The surface this nanobody covers is the end of a helix and the loop that follows it, a short stretch of a bacterial GIY-YIG nuclease family protein. Acidic side chains alternate here with nonpolar ones, and the backbone offers partners for hydrogen bonds. Nothing has been assayed: every structure and every effect on binding is a model's prediction.

The target sequence, which may be one domain of the protein: MARRFVGLTDDPARREQDHNNPKDWKQRTFATEDEARRWMKELLEDPEFETGAGDRGWRYGYTYTIRPWTRE

The starting nanobody: QVQLQESGGGLVQAGGSLRLSCAAAGRTDDILLMGWFRQAPGKEREFVGTMGWTTGTTYYADSVKGRFIISRDNAKNTVYLQMNSLKPEDTAVYYCAARVLSRVSGSGYGYWGQGTQVTVSS

Modelled complex:
């Protein structure tokens, strides 16, 4: 069972709210879309991570711990 | 799109070993990882282990750590589960599964084999 979420966005503040304000939000930036998508794909090769339907954008990658109150 | 076929199951005495194979065919480019799961009679399907398709990184359930080893042959698109020091509680139908990334639904195990029976006698 996955315990962590990974995603990409151009608007991390809004996206954090979309996920119902996880407590352990972490983010980074990318220079290119290819870099961002490779980063996310490699995390998803770890069964602890999952993702959902994507957001618009790729300039920020983020992770958080899935909790009963978070929205995926 | 991805077809998976397990093989290598059978009857073995406790303490023995078996190697399961999972052959993948079709659009293997979309695979994120290959996983092994098992289901014993009257129990829910449980996670056994996974291997990342490009990273090669393996992850195991605590109940099999140190006894089971996942490996692969890139030339054949085949993942193996080497099961050592087998116990009667390892008796189950073993399934391989592929996690793929879908732009609509995200990540999940979308493709499953039909299963291979492993029976460990005491």
């Amino acid at each position: 069972m996955a315990r962590r979420f990974v995603g990409l966005t151009d608007d991390p503040a809004r996206r954090e709210q979309d996920h119902n304000n996880p407590k352990d939000w972490k983010q980074r930036t990318f220079a290119t879309e290819d870099e961002a998508r490779r980063w996310m794909k490699e995390l998803l090769e770890d069964p602890e991570f999952e993702t959902g339907a994507g957001d618009r954008g790729w300039r920020y990658g983020y992770t958080y711990t899935i909790r009963p109150w978070t929205r995926e | 799109q991805v077809q998976l076929q397990e093989s290598g199951g059978g009857l073995v005495q406790a303490g023995g070993s078996l190697r399961l194979s999972c052959a993948a065919a079709g659009r293997t480019d979309d695979i994120l990882l290959m996983g092994w799961f098992r289901q014993a009679p009257g129990k829910e399907r449980e996670f056994v282990g996974t291997m990342g398709w490009t990273t090669g990184t393996t992850y195991y359930a605590d109940s099999v750590k140190g006894r089971f080893i996942i490996s692969r042959d890139n030339a054949k698109n085949t993942v193996y589960l080497q099961m050592n020091s087998l116990k009667p509680e390892d008796t189950a139908v073993y399934y391989c599964a592929a996690r793929v990334l879908s732009r609509v639904s995200g990540s999940g195990y979308g493709y499953w084999g039909q299963g291979t029976q492993v029976t460990v006698s005491s």

Numbering runs sequentially along each chain, not by an antibody scheme. In the binder's CDR1, Leu32 and Leu33 rest on the helix end and the start of the loop. CDR2 gathers around the target's Glu45, Asp46 and Pro47, and Arg99 of CDR3 reaches the target's backbone. Each candidate makes one change to the working design, the best so far, and replaces it only if predicted to bind better.

The model suggests that Arg103Ile leaves affinity for the target far lower than before. This CDR3 arginine has no steady contact with the target, yet with isoleucine the binder finds no reliable pose. The contacts do not explain the loss, though a branched, nonpolar residue may alter the shape of the loop.

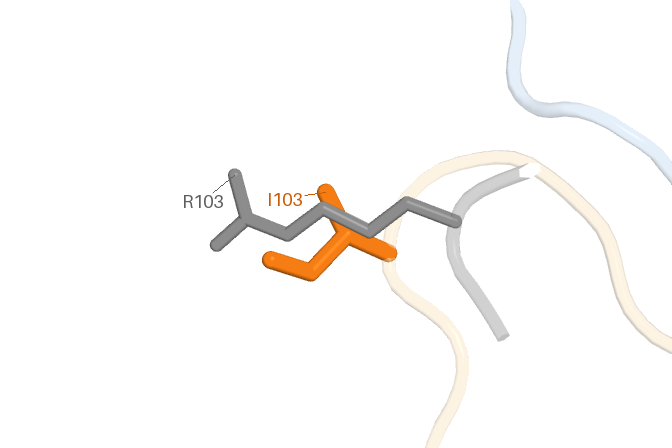
Arg103Ile laid onto the earlier pose, with the old side chain gray and the new one orange; target residues, blue in the close-ups, are too distant to be drawn here. Throughout, dashed lines are the polar contacts of just the one model drawn; a bond that most other predictions lack is treated as absent in the text.

When Gly106Tyr is introduced into the working design, predicted binding is essentially unchanged. The CDR3 glycine only grazes the target's Thr51, whereas tyrosine lies against Glu50. There is evidently room for a ring, but the added contact brings no clear benefit, and glycine stays.

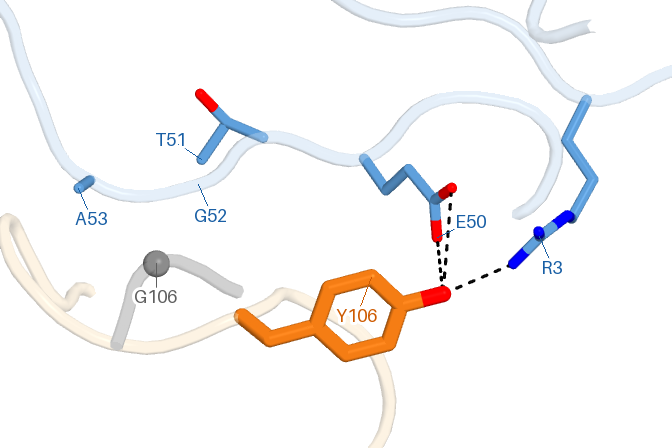
Gly106Tyr with the target's Arg3, Glu50, Thr51, Gly52 and Ala53.

Modeling suggests that, upon Arg99Lys, the binder gains a great deal of affinity. Arginine hydrogen-bonds to the backbone of the target's Leu44 and Phe49, while lysine keeps only the bond to Phe49, so the contacts alone do not account for the gain. Perhaps a compact ammonium group fits among the backbone carbonyls more easily than a broad guanidinium. Lys99 enters the working design.

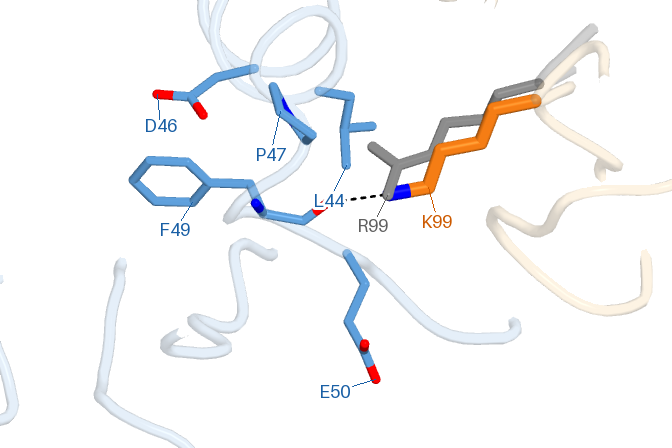
Arg99Lys with the target's Leu44, Asp46, Pro47, Phe49 and Glu50.

Once Gly106Lys is in place, the binder is expected to hold the target much more loosely. Glycine lightly touches the target's Thr51, Gly52 and Ala53, but lysine finds no lasting partner. The binder's Ser107 also loses its backbone hydrogen bond to Thr51, and its Thr50 leaves Pro47. Since tyrosine was tolerated, size alone is an unlikely cause; a positive charge near the target's Arg3 may be unwelcome.

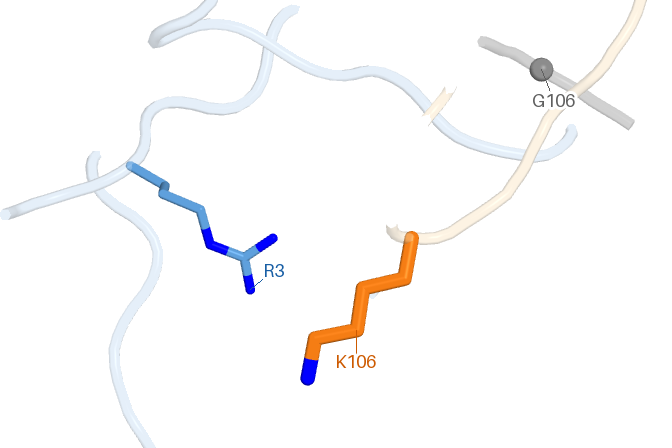
Gly106Lys with the target's Arg3, the old binder laid onto the new pose.

Where Leu32Asn is made, the binder's computed affinity falls steeply. Leucine packs against the target's Lys41 and Leu44. Asparagine hydrogen-bonds to the Lys41 backbone and touches Leu44 and Glu45, but the binder's Leu33 loses Pro47, Lys99 loses its bond to Phe49, and Ser107 its backbone bond to Thr51. A nonpolar side chain on the helix seems to seat the whole binder in a way that the amide cannot.

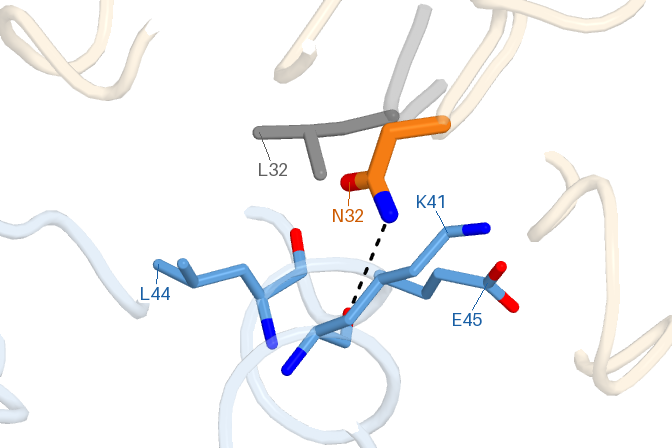
Leu32Asn with the target's Lys41, Leu44 and Glu45.

The predicted outcome of Thr55Pro is a large loss of binding. This CDR2 threonine packs against the target's Glu45 and hydrogen-bonds to it through both backbone and side chain. Proline has neither an amide hydrogen nor a hydroxyl to give the carboxylate, which probably explains why no dependable complex emerges.

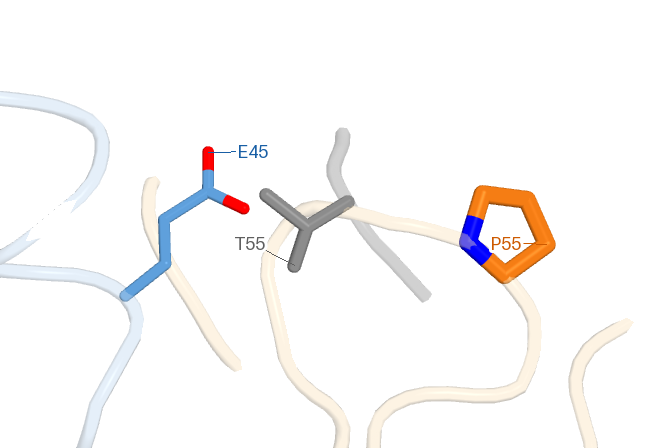
Thr55Pro laid onto the earlier pose, with the target's Glu45.

According to the model, Ser107Tyr leaves affinity much lower than before. In CDR3, serine ties itself to the backbone of the target's Thr51 through its own backbone and its hydroxyl. Tyrosine gives up these bonds, spreads over Leu44, Glu50 and Thr51, and bonds to the Phe49 backbone. Meanwhile the binder's Lys99 loses Phe49 and its Thr50 loses Pro47. The larger residue appears to displace better interactions than it makes.

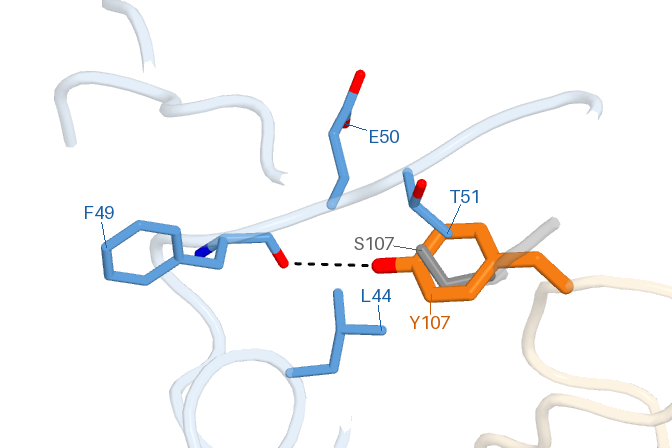
Ser107Tyr with the target's Leu44, Phe49, Glu50 and Thr51.

When Ser105Asp is introduced, modeled binding is severely weakened. This CDR3 serine only brushes the target's Thr51, Gly52 and Ala53, and the aspartate variant has no well-defined pose. Such faint contacts explain little, although extra negative charge may be a poor match for an already acidic site.

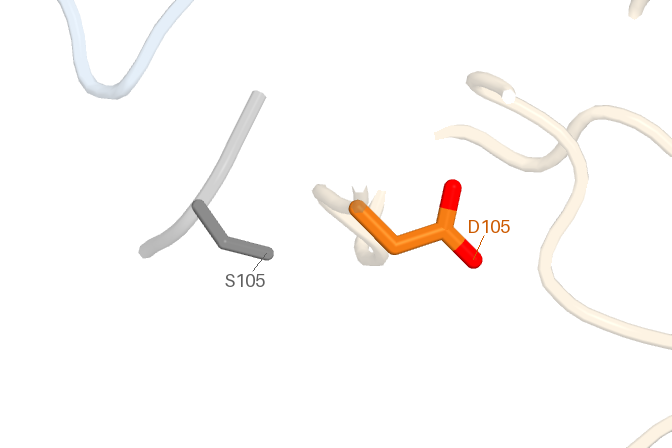
Ser105Asp laid onto the earlier pose, with no target residue near enough to be drawn.

Modeling suggests that, upon Leu32Ser, the binder loses much of its affinity. Serine is too short and polar to reproduce leucine's packing on the target's Lys41 and Leu44, and the binder cannot be placed with confidence. Together with the asparagine result, this points to a need for nonpolar bulk at position 32.

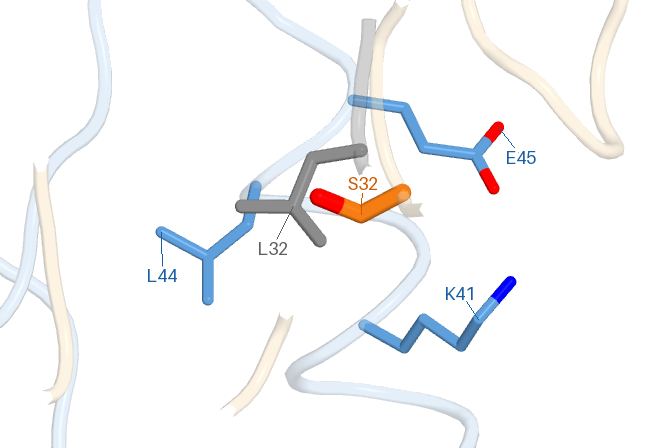
Leu32Ser with the target's Lys41, Leu44 and Glu45.

With Tyr109Met in place, the binder is predicted to bind more loosely. The CDR3 tyrosine just reaches the target's Pro47, and methionine makes no persistent contact. Elsewhere the binder's Leu32 picks up Glu45 and Val104 picks up Thr51, but Thr55 stops packing on Glu45 and Ser107 loses its hydrogen bonds to Thr51. The ring may matter mainly as a support for CDR3.

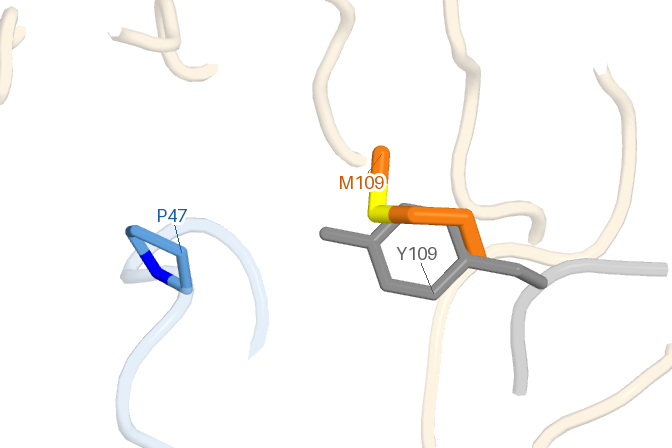
Tyr109Met with the target's Pro47.

Where Gly52Ala is made in the binder's CDR2, expected affinity drops sharply. Glycine hardly touches the target's Glu45; alanine presses against it, and the hydrogen bonds from the binder's Trp53 and Thr55 to that glutamate disappear. Leu32 gains contact with Glu45, while the binder's Arg103 comes up against the target's Arg37, a like charge. Even a methyl group seems to crowd the space that the carboxylate needs.

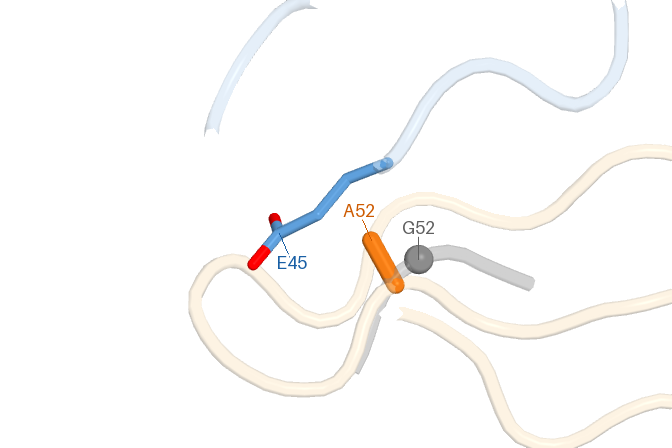
The binder's Gly52Ala with the target's Glu45.

The computed outcome of Trp53Tyr is no real change in binding. Both residues hydrogen-bond to the target's Glu45 through the CDR2 backbone, which should depend little on the kind of ring attached. The binder's Thr50 loses its packing on Pro47 at no evident cost, and the working design keeps tryptophan.

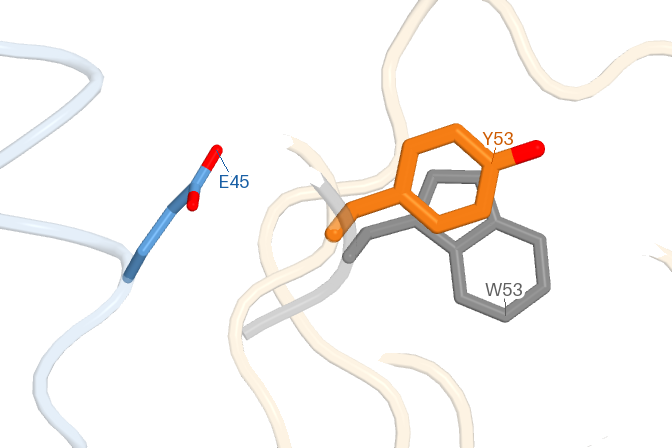
Trp53Tyr with the target's Glu45.

The model suggests that Thr54His leaves affinity far below that of the working design. This CDR2 threonine holds the target's Glu45 with both its backbone and its hydroxyl, and with histidine no convincing pose is found. An imidazole can donate a hydrogen bond, but probably not from the short distance at which the hydroxyl works.

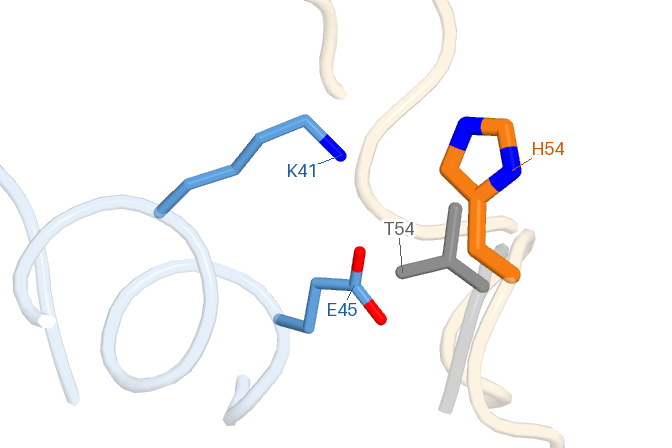
Thr54His laid onto the earlier pose, with the target's Lys41 and Glu45.

When Gly52His is introduced into the binder, predicted binding is greatly weakened. A ring now occupies the place where glycine barely meets the target's Glu45, and the complex no longer takes a definite form. As with alanine, the likely reading is that this position has no room for a side chain.

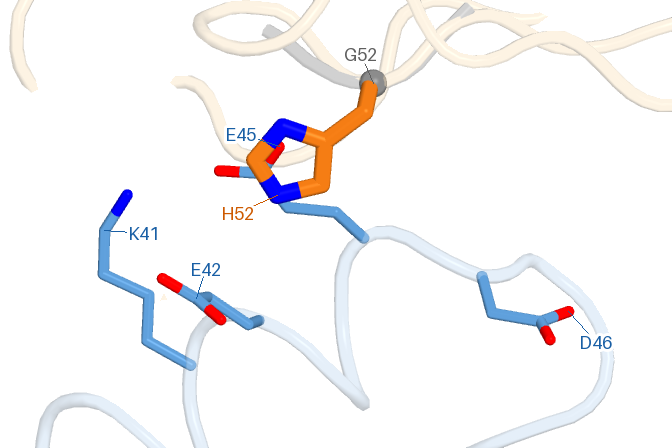
The binder's Gly52His laid onto the earlier pose, with the target's Lys41, Glu42, Glu45 and Asp46.

Modeling suggests that, upon Gly106Pro, the binder suffers a large loss of affinity. Glycine's light touch on the target's Thr51, Gly52 and Ala53 gives way to an uncertain pose. Proline restricts the backbone as tyrosine does not, and may keep the neighboring Ser107 from lining up with Thr51.

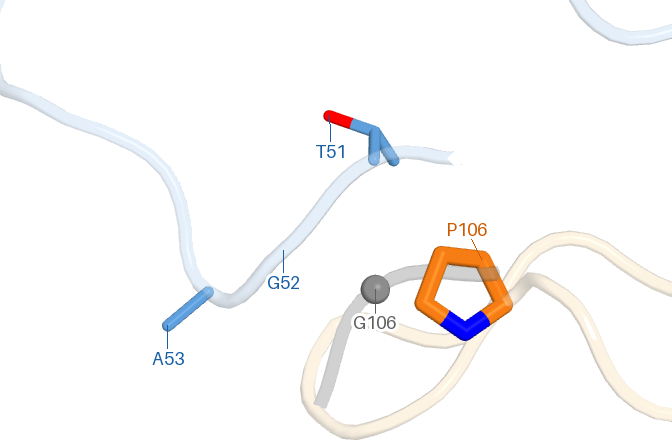
Gly106Pro with the target's Thr51, Gly52 and Ala53.

Once Leu33Tyr is made, the binder is expected to bind far more weakly. This CDR1 leucine sits against the target's Glu45 and Pro47, and the tyrosine variant yields no trustworthy placement. The long, rigid ring is probably more than this space can hold.

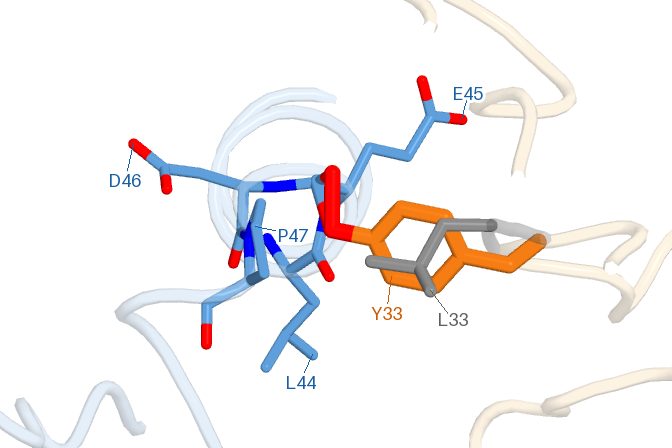
Leu33Tyr with the target's Leu44, Glu45, Asp46 and Pro47.

Where Trp53His is made, the binder's predicted affinity climbs. The backbone bond to the target's Glu45 persists, and the binder's Lys99 gains hydrogen bonds to the backbone of Leu44 and Asp46. In exchange, Thr50 and Thr55 lose their packing on Pro47 and Glu45, respectively, and Tyr59 its bond to Asp46. A ring smaller than that of tryptophan or tyrosine may let the binder settle in a way that favors the lysine. His53 joins Lys99 in the working design.

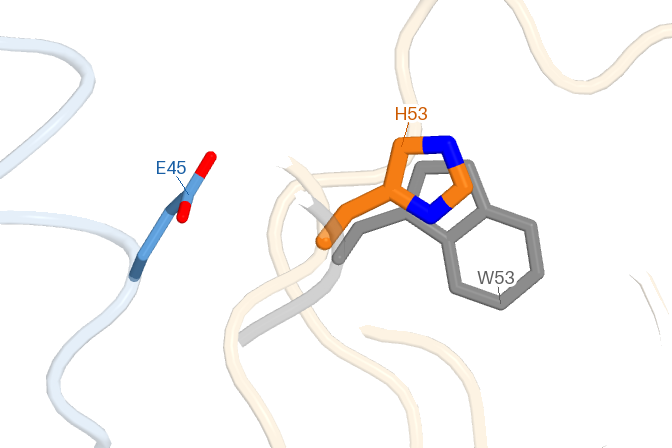
Trp53His with the target's Glu45.

The modeled outcome of Leu33Ser is a gain in binding. Serine gives up leucine's packing on the target's Glu45 and Pro47 and only skims the glutamate, but the binder's Thr50 returns to Pro47 and Thr55 to Glu45. Given the result with tyrosine, position 33 appears to be cramped, and a small residue may let CDR2 close in. Ser33 is carried forward.

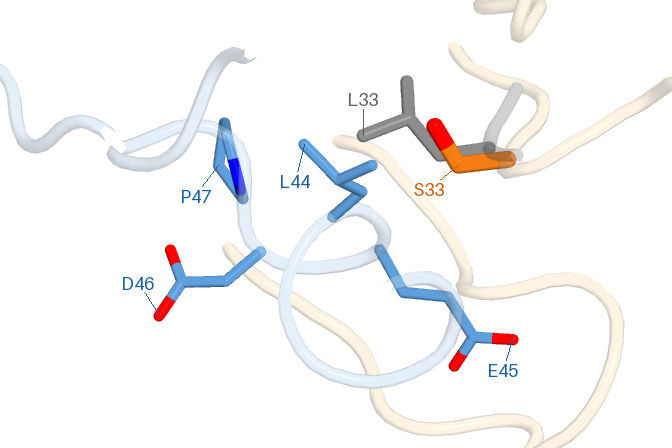
Leu33Ser with the target's Leu44, Glu45, Asp46 and Pro47.

The best design overall combines Arg99Lys, Trp53His and Leu33Ser. Its interface is modeled with confidence, and it is predicted to bind far better than the starting nanobody.

Its sequence: QVQLQESGGGLVQAGGSLRLSCAAAGRTDDILSMGWFRQAPGKEREFVGTMGHTTGTTYYADSVKGRFIISRDNAKNTVYLQMNSLKPEDTAVYYCAAKVLSRVSGSGYGYWGQGTQVTVSS

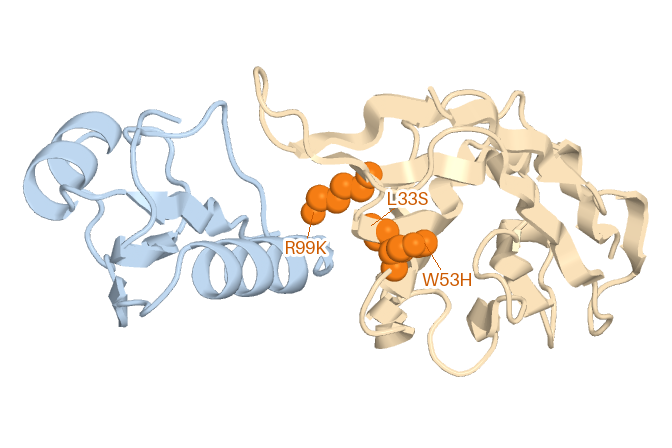
The whole final complex, with the target pale blue, the binder pale orange, and the side chains that differ from the start as orange spheres.

Against this target, the predictions favor a close cradle for Glu45, built from the backbone of binder residues 53 to 55 and the hydroxyls of Thr54 and Thr55. It works best with glycine at 52, the modest ring of histidine at 53, and a small residue such as serine at 33. On the helix, the target's Lys41 and Leu44 call for a nonpolar partner like the binder's Leu32, with Leu101 also resting on Leu44. The target's Pro47 is covered by the binder's Phe47, Thr50 and Tyr59. The backbone of the target's Leu44, Asp46 and Phe49 is better served by lysine than arginine at 99, and that of Thr51 by a small hydrogen-bonding serine at 107.

The predictions disfavor added bulk at binder positions 33, 52, 54 and 107, small polar residues at 32, proline at 55 or 106, and the new charges of Asp105 and Lys106. They also favor keeping Arg103 and Tyr109, although neither makes much contact. On this surface, a side chain that leaves room for its neighbors' interactions tends to fare better in the model than one that adds contacts of its own.